The target is a Mycobacterium protein annotated as an amidase, and the sequence used here may represent a single domain of it. Its binding site consists mostly of loops, with a contribution from the neighbouring strands.

Target sequence: MLRRCLAIVPAAGVLALAGCSQPRPVANTAAPTTEVSITAPAAPVRGNEVTIDGFAFQPASLTVTAGTTVTWTNRDEEPHTVAASDGSFHSPGMGTGATFTHTFAAAGTFDYVCSIHPMMRGTVVVTG

The binder is a 112-residue nanobody (VHH), numbered sequentially along the chain and not by an antibody scheme.

Starting sequence: EVQLVESGGGLVQAGGSLRLSCVASGITIRGKLMAWYRQPPGNERDWVATIIGGDTYYADSVKGRFTVSRDNAKNTLYLQMNSLEPEDTATYYCWDAASDIWGQGTLVTVSS

In silico complex, binder last:
């Protein structure tokens, strides 16, 4: 908590503070990294998860390809739902830590809300 | 064009009942997520109730007193309000989530 004060003086114009990555890796100098990732299958679709936190869907807009299963996880103490604005899908009530999944088979834009707190809005954009 | 038109508001004594209607045109409301909100004088618009499919949800302040329903044949959303209290005084709005369209509102005044 208190350590944020130390970072702030350089942080506001404070680009130099972050020069060190976490471990003693090769530093932020672009020293030649000879490490090559050999596992080069098509990367899994990252960002197929939505967190419900602070009465918000995070990210508020998620882009996936058709056929992707998206997972929502509630991290609030309050219950929430995931409900398509057009009524095409909706979750049951989701207590803390509960998850809901939906597979988006077709391209389109799918707006949704929490049916308990309809000011909470999100969108899944599905590309073909 | 999507339009929502609320009606049924008026002046009522505390403890009384009113039924609000929201007639939709330009959309079919069957199964869709729709909600009632209210705006007390001088305050922000507050959520009251939501309906999606056969499921309903209520704000704690109205639970047990208000019932949201719809008549698909009449393309109309209802809010039955019982045991009204002065704190229920507000302009009531219906909302269609898919179109993000609001009605014009209907004023409910509850006198003690």
């Amino acid at each position: 908590m208190l350590r944020r004060c130390l970072a702030i003086v350089p942080a506001a114009g404070v680009l130099a503070l972050a020069g060190c990555s976490q471990p003693r890796p090769v530093a932020n100098t672009a020293a030649p990294t000879t490490e090559v990732s050999i596992t080069a299958p098509a990367a899994p679709v990252r960002g197929n998860e939505v967190t419900i936190d602070g009465f918000a869907f995070q990210p508020a807009s998620l882009t996936v390809t058709a056929g992707t299963t998206v997972t929502w996880t509630n991290r609030d103490e309050e219950p929430h739902t995931v409900a398509a604005s057009d009524g095409s899908f909706h979750s049951p009530g989701m207590g803390t830590g509960a998850t809901f999944t939906h597979t988006f088979a077709a391209a389109g834009t799918f707006d949704y809300v929490c049916s308990i707190h309809p000011m909470m809005r999100g969108t899944v954009v599905v590309t073909g | 064009e999507v339009q929502l038109v609320e009606s049924g508001g008026g002046l009522v004594q505390a403890g009384g009942s009113l039924r609000l209607s929201c007639v939709a045109s330009g959309i079919t409301i069957r199964g869709k997520l729709m909600a009632w909100y209210r705006q007390p004088p001088g305050n922000e618009r507050d959520w009251v109730a939501t309906i999606i499919g056969g499921d309903t949800y209520y704000a704690d302040s109205v639970k047990g007193r208000f019932t949201v329903s719809r008549d698909n044949a009449k393309n109309t959303l209802y809010l039955q309000m019982n045991s009204l209290e002065p704190e229920d005084t507000a302009t009531y709005y219906c909302w269609d989530a898919a179109s993000d369209i609001w009605g014009q509102g209907t004023l409910v005044t509850v006198s003690s």

On the target, the site takes in one loop region between Thr81 and Ser91, another between Ser115 and Met119, and the strand residues Val113 and Arg121. The starting binder meets it with all three complementarity-determining regions (CDRs) and with framework Trp47, which rests on target Ile116 and Pro118. All structures and effects of mutation described here are computational predictions, not measurements. Each trial is made on, and compared with, the best design so far, called the template.

In trial 1, Ala97Ser scores far above the starting design. Binder Ala97, in CDR3, lies against target Ser85, and serine keeps this contact while adding a hydrogen bond to the same residue. CDR1 also engages more closely: binder Leu33 gains a backbone-to-backbone hydrogen bond with Ser85, and binder Lys32 comes to rest on target Asp86. The added hydroxyl probably gives Ser85 a polar partner at little cost in space, helping to seat its loop. The mutation enters the template.

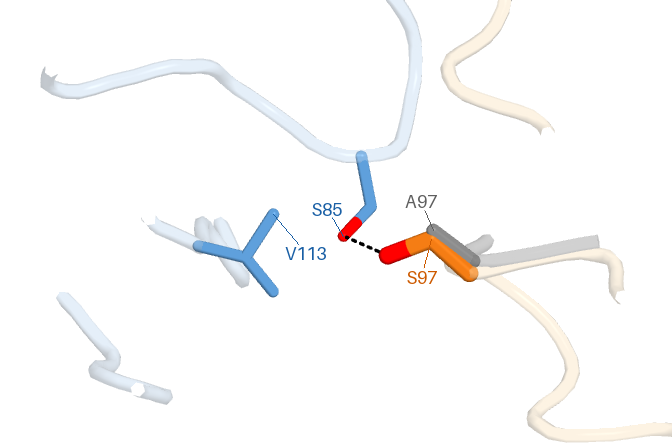
Ala97Ser beside target Ser85 and Val113, with the old side chain in gray, the new one in orange and target residues in blue. In every panel, a dashed line is a polar contact in that particular model; a bond that most other predictions lack is treated as absent in the text.

Trial 2 tests Gly31Asp, which the calculation strongly disfavors. In CDR1, binder Gly31 only grazes target Asp86 and Gly87, and aspartate retains just the faint contact with Gly87. Such slight contacts hardly explain the result. Glycine may permit a backbone shape that the loop needs, and a carboxylate near Asp86 could add repulsion.

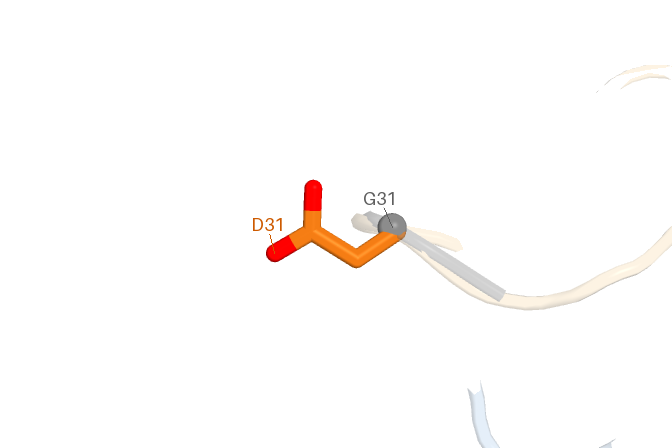
Gly31Asp, with the old binder laid onto the new pose and no target residue close enough to draw.

Tyr57Asn, in trial 3, scores below the template. The ring of binder Tyr57, in CDR2, lies against target Ser115 and Ile116. Asparagine loses both and merely brushes target Ser91 and Pro92, while binder Lys32 leaves Asp86. A short polar amide seems a poor replacement for an aromatic face beside the hydrophobic Ile116.

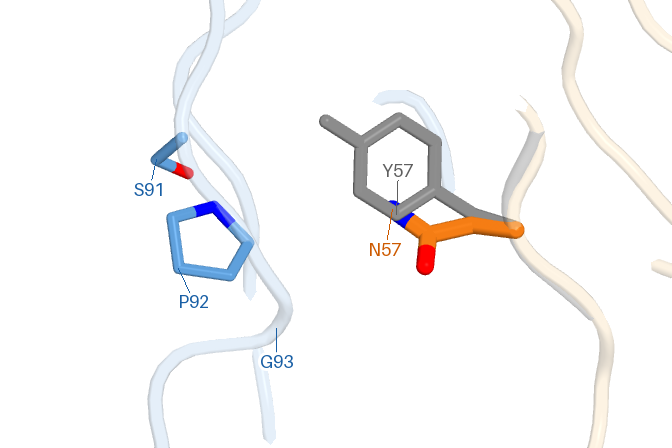
Tyr57Asn near target Ser91, Pro92 and Gly93, with the old binder laid onto the new pose.

The mutation in trial 4, Lys32Leu, is predicted to be very harmful. Binder Lys32, in CDR1, rests against target Asp86, whereas the leucine variant cannot be placed on the target with confidence. Although the template shows no salt bridge here, a long, positively charged side chain plausibly suits this acidic neighbour better than a branched hydrocarbon does.

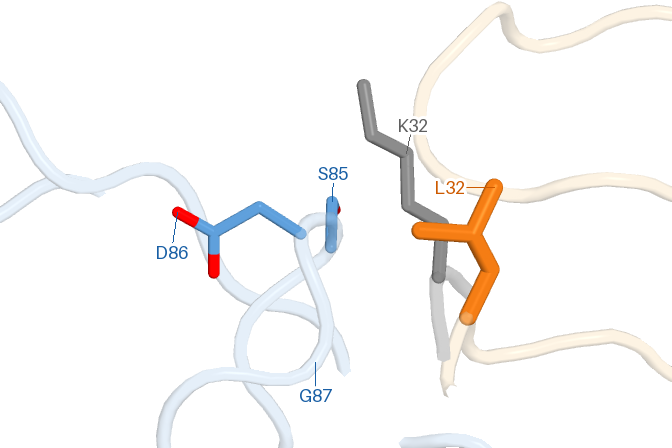
Lys32Leu beside target Ser85, Asp86 and Gly87.

In trial 5, Leu33Ile falls far below the template. Binder Leu33, also in CDR1, fits against target Ala83, Ser85 and Val113 and hydrogen-bonds to Ser85 through its backbone. With isoleucine, no reliable binding arrangement emerges. The two residues share their size and hydrophobic character, so shape is the likely issue: isoleucine branches next to the backbone, where it may crowd the close approach of Ser85.

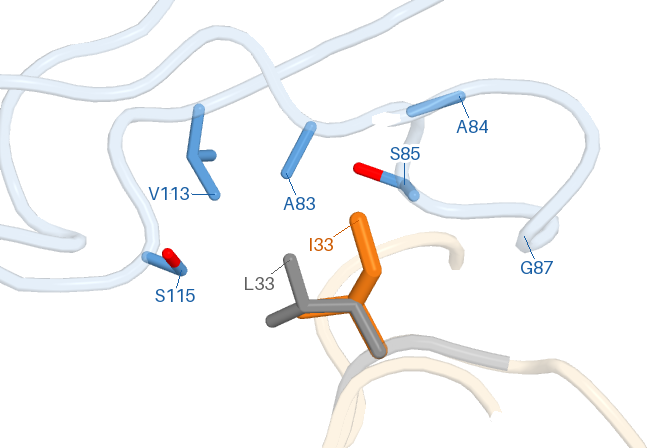
Leu33Ile laid onto the earlier design's pose, with target residues including Ala83, Ser85 and Val113.

Trial 6 introduces Ser97His, and the calculation disfavors it heavily. Binder Ser97 both touches and hydrogen-bonds to target Ser85, but the histidine variant has no dependable position on the target. An imidazole can form hydrogen bonds too, yet it is probably too bulky to do so in the space that serine occupies.

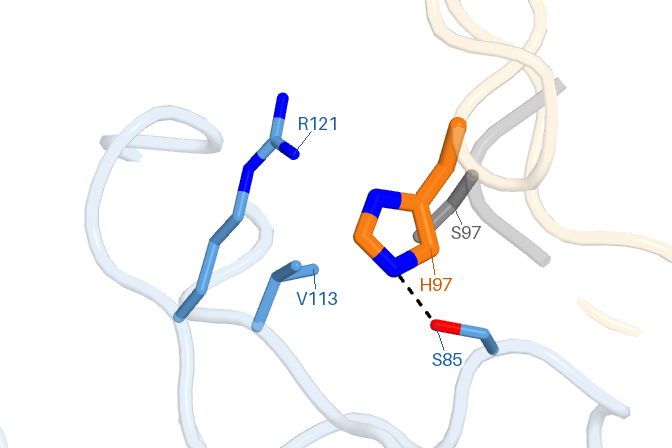
Ser97His with target Ser85, Val113 and Arg121.

Gly31Asn is predicted to be harmful in trial 7. Like aspartate, asparagine gives up the binder's faint contact with target Asp86 and only skims Gly87. Because this neutral residue also loses ground, charge cannot be the whole explanation at position 31. Both results fit a preference for glycine's small size or backbone freedom, with the negative charge perhaps accounting for the larger penalty of aspartate.

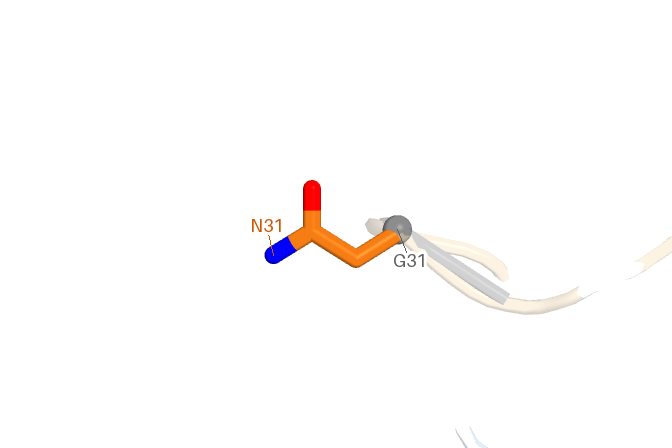
Gly31Asn, with the old binder laid onto the new pose and no target residue near enough to show.

For trial 8, Leu33Arg scores far below the template. The fit of binder Leu33 against target Ala83, Ser85 and Val113 gives way to an uncertain placement of the whole nanobody. Arginine brings a long, charged side chain to a compact and largely nonpolar patch, which is likely a mismatch in both shape and chemistry.

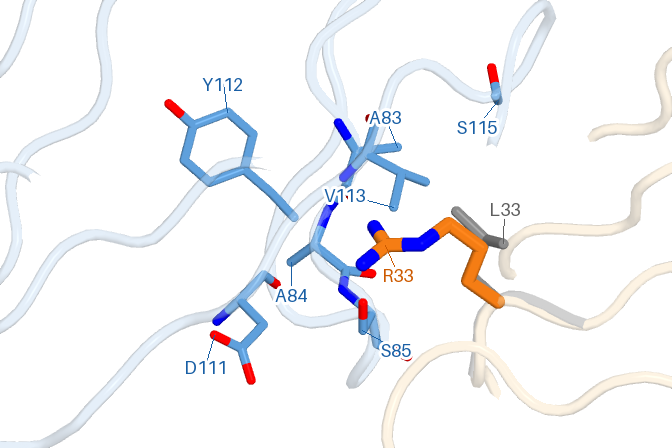
Leu33Arg laid onto the earlier design's pose, with target residues including Ala83, Ser85, Asp111 and Val113.

The calculation strongly disfavors Leu33Pro in trial 9. The prediction settles on no trustworthy complex, so neither leucine's side-chain contacts nor its backbone bond to target Ser85 can be identified. Proline has a shorter reach, lacks the backbone NH and restricts the chain's conformation. Together with isoleucine and arginine, it suggests that this binder position needs leucine's particular shape on an undistorted backbone.

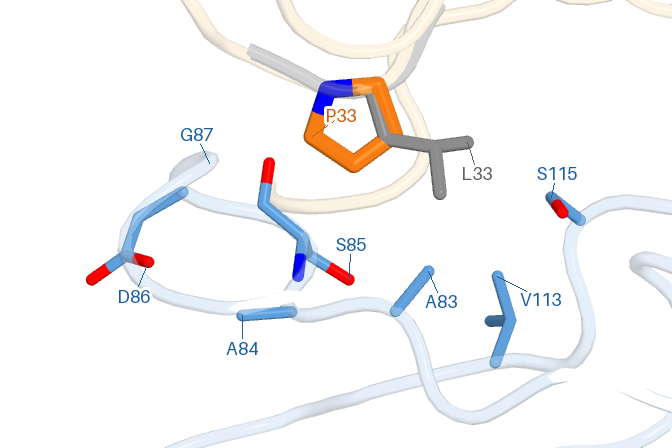
Leu33Pro laid onto the earlier design's pose, with target residues including Ala83, Ser85, Asp86 and Val113.

In trial 10, Trp95Tyr is predicted to do substantial harm. Binder Trp95, at the base of CDR3, lies against target Pro118. Tyrosine keeps this contact and adds a hydrogen bond to target Arg121, and binder Tyr37 now reaches Pro118 as well. These gains do not explain the decline. The broader indole may cover the proline ring or support CDR3 better, and an extra hydrogen bond is evidently no guarantee of improvement.

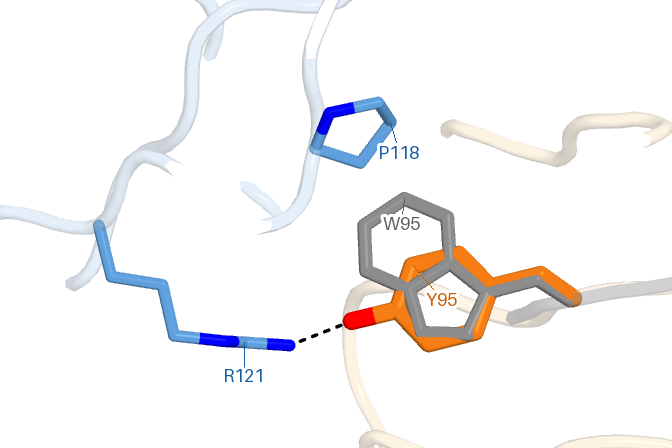
Trp95Tyr with target Pro118 and Arg121, the old binder laid onto the new pose.

Trial 11 makes the mutation Arg30Ser, which scores below the template. Neither arginine nor serine at this CDR1 position of the binder touches the target consistently, so direct contacts offer no explanation. An indirect effect on loop shape, or the loss of positive charge on a loop that faces target Asp86, is possible.

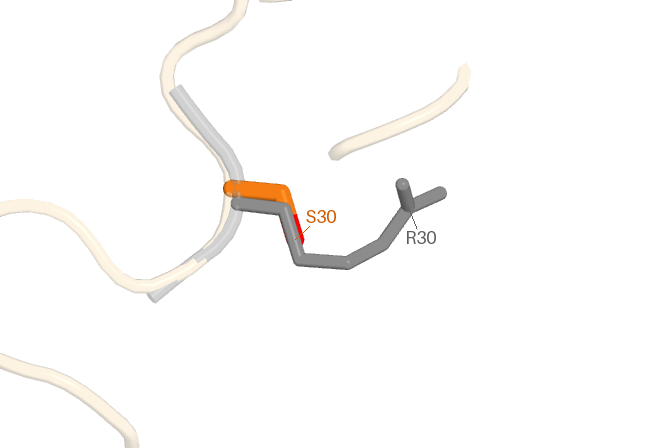
Arg30Ser, with no target residue within drawing range.

Ser97Ile, in trial 12, is disfavored by a wide margin. Isoleucine has no hydroxyl with which to reproduce the hydrogen bond from binder Ser97 to target Ser85, and the variant's placement is unreliable. As with histidine, extra bulk probably interferes with the close approach of the target loop.

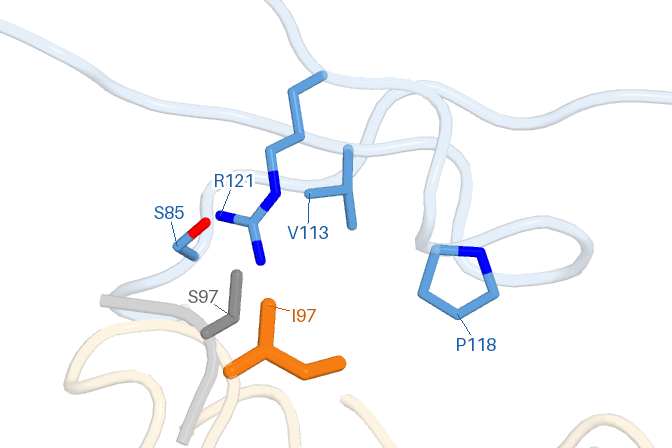
Ser97Ile among target Ser85, Val113, Pro118 and Arg121.

In trial 13, Tyr57Trp scores far below the template. Binder Tyr57 lies along target Ser115 and Ile116, but tryptophan yields no convincing arrangement of the complex. Aromatic character alone therefore appears insufficient. Where asparagine seems too small to cover this surface, the fused rings of tryptophan may be too wide for it.

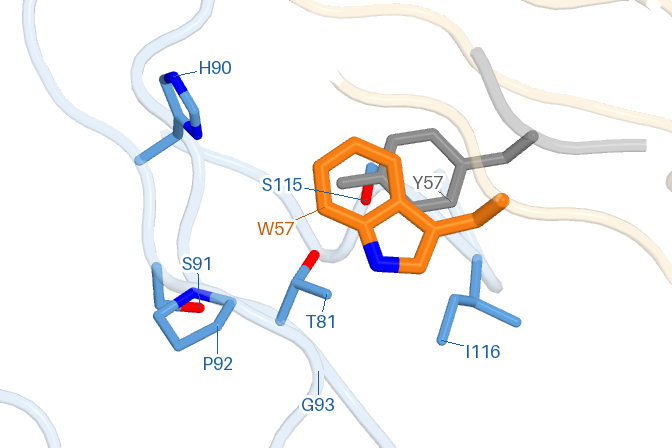
Tyr57Trp with target residues including His90, Ser91, Ser115 and Ile116.

Trial 14 examines Trp95Gln, predicted to be severely harmful. Glutamine replaces the binder's indole against target Pro118 with a flexible polar chain, and the nanobody is no longer confidently positioned. Proline rings often sit well on aromatic faces, and the results for both tyrosine and glutamine are consistent with a need for a large one here.

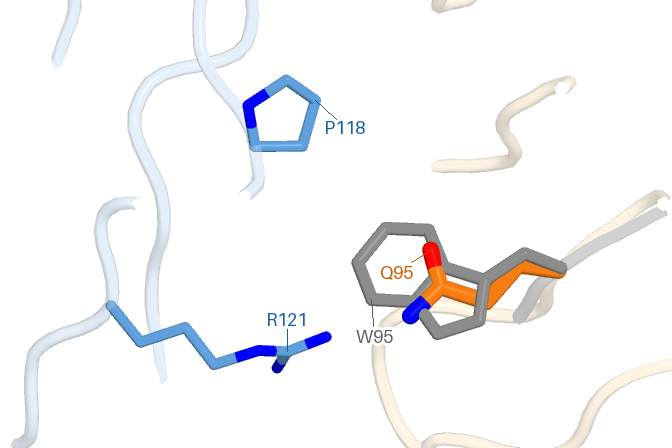
Trp95Gln beside target Pro118 and Arg121.

With Tyr57Ile, trial 15 lands far below the template. Isoleucine makes no lasting contact with the target, abandoning Ser115 and Ile116, and binder Lys32 loses Asp86. Elsewhere, binder Tyr37 gains contact with target Pro118 and binder Asp100 packs against Arg121, which suggests a shifted nanobody. Hydrophobicity alone does not seem to suffice at position 57, where all the substitutions point to tyrosine's reach and shape.

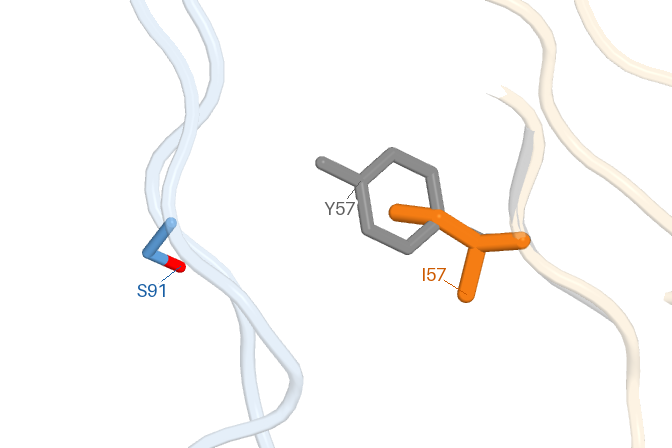
Tyr57Ile near target Ser91, with the old binder laid onto the new pose.

The calculation sharply disfavors Ser97Gly in trial 16. Glycine removes the binder side chain that touches and hydrogen-bonds to target Ser85, and the complex becomes uncertain. Crowding cannot be the cause this time; lost contact and a looser CDR3 are more likely. Set beside alanine, histidine and isoleucine, the result implies that position 97 is best served by a small side chain bearing a hydroxyl.

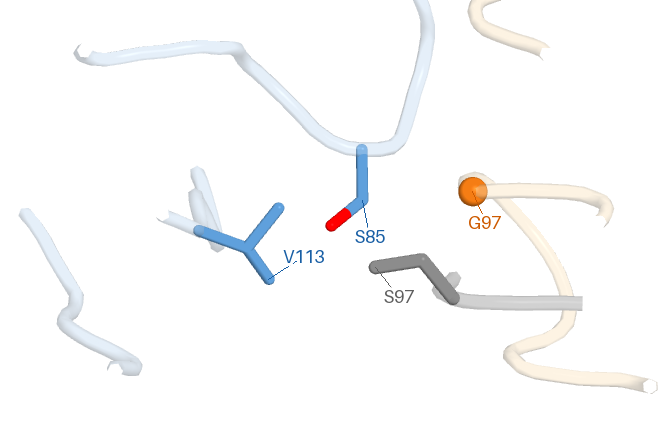
Ser97Gly beside target Ser85 and Val113.

In trial 17, Asp55Glu is predicted to be highly harmful. Binder Asp55, in CDR2, hydrogen-bonds to target His90, whereas glutamate still touches the histidine but loses the bond. Since the charge is unchanged, the extra methylene probably carries the carboxylate out of position for hydrogen bonding.

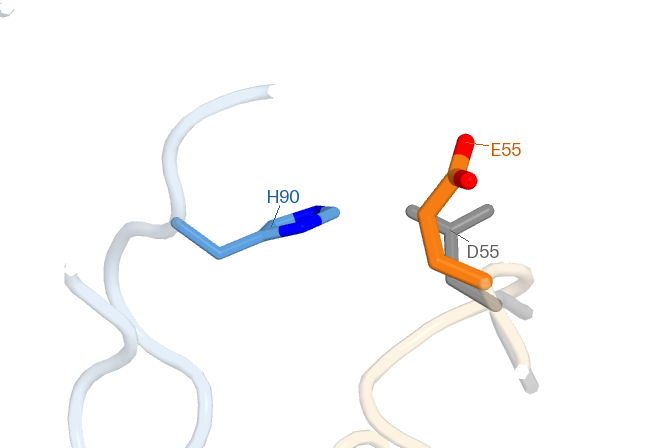
Asp55Glu beside target His90.

Trial 18 tests Ala98Leu, which scores above the template. In the template, binder Ala98 of CDR3 touches only target Ser85, while leucine reaches both Ser85 and Asp86. The longer side chain likely covers more of this loop without disturbing the hydrogen bond from neighbouring Ser97, which persists. The mutation is carried forward.

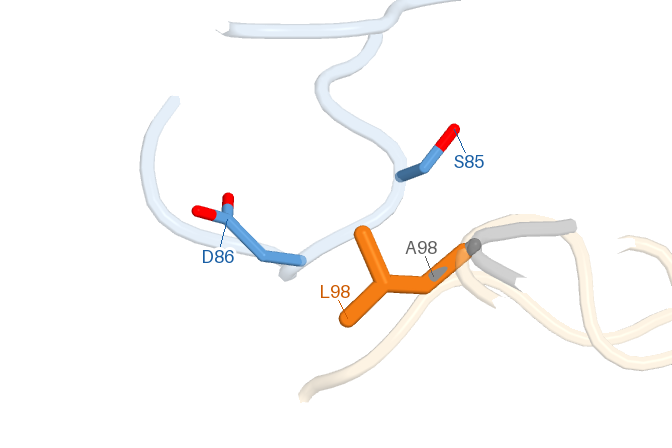
Ala98Leu beside target Ser85 and Asp86.

The best design overall is Ala97Ser + Ala98Leu. It scores far above the starting design, although its predicted interface is only moderately confident.

Final sequence: EVQLVESGGGLVQAGGSLRLSCVASGITIRGKLMAWYRQPPGNERDWVATIIGGDTYYADSVKGRFTVSRDNAKNTLYLQMNSLEPEDTATYYCWDSLSDIWGQGTLVTVSS

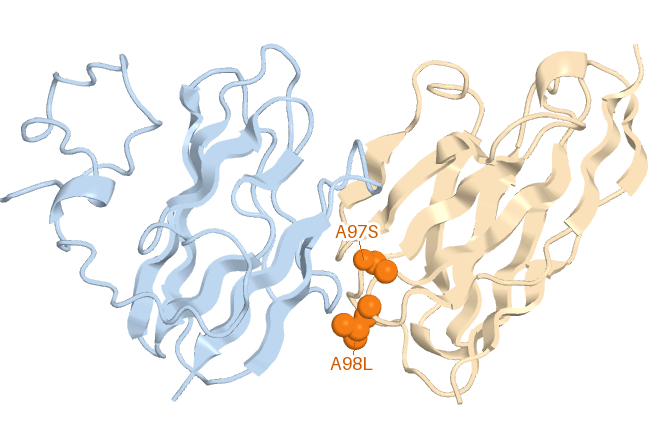
The final complex, with the target in pale blue, the binder in pale orange and the side chains that differ from the start as orange spheres.

The predictions favor a binder that closely surrounds target Ser85. This calls for a small hydroxyl-bearing residue at binder position 97 and a leucine at 33, which fits against Ala83, Ser85 and Val113 while its backbone hydrogen-bonds to Ser85. Target Asp86 is best flanked by lysine at 32 and by leucine in place of alanine at 98. Elsewhere, the calculation prefers a short carboxylate at 55 for target His90, tyrosine at 57 for Ser115 and Ile116, and tryptophan at 95 for Pro118.

Several binder contacts appear in both the starting and final models but are untested by mutation. Trp47 rests on target Ile116 and Pro118, Thr50 hydrogen-bonds to the backbone of Ser115, Ile52 lies against Ala83, Gly87 and His90, and Asp100 forms a salt bridge with Arg121.

The predictions argue against bulk or glycine at 97, against charge, proline or branching next to the backbone at 33, and against exchanging the lysine at 32 for a hydrocarbon. They also favor keeping binder Arg30 and Gly31, despite their minimal contact with the target. Even conservative swaps (leucine to isoleucine, aspartate to glutamate, or one aromatic for another) are heavily disfavored where tried, so this site appears to want the right length and shape of side chain as much as the right chemistry.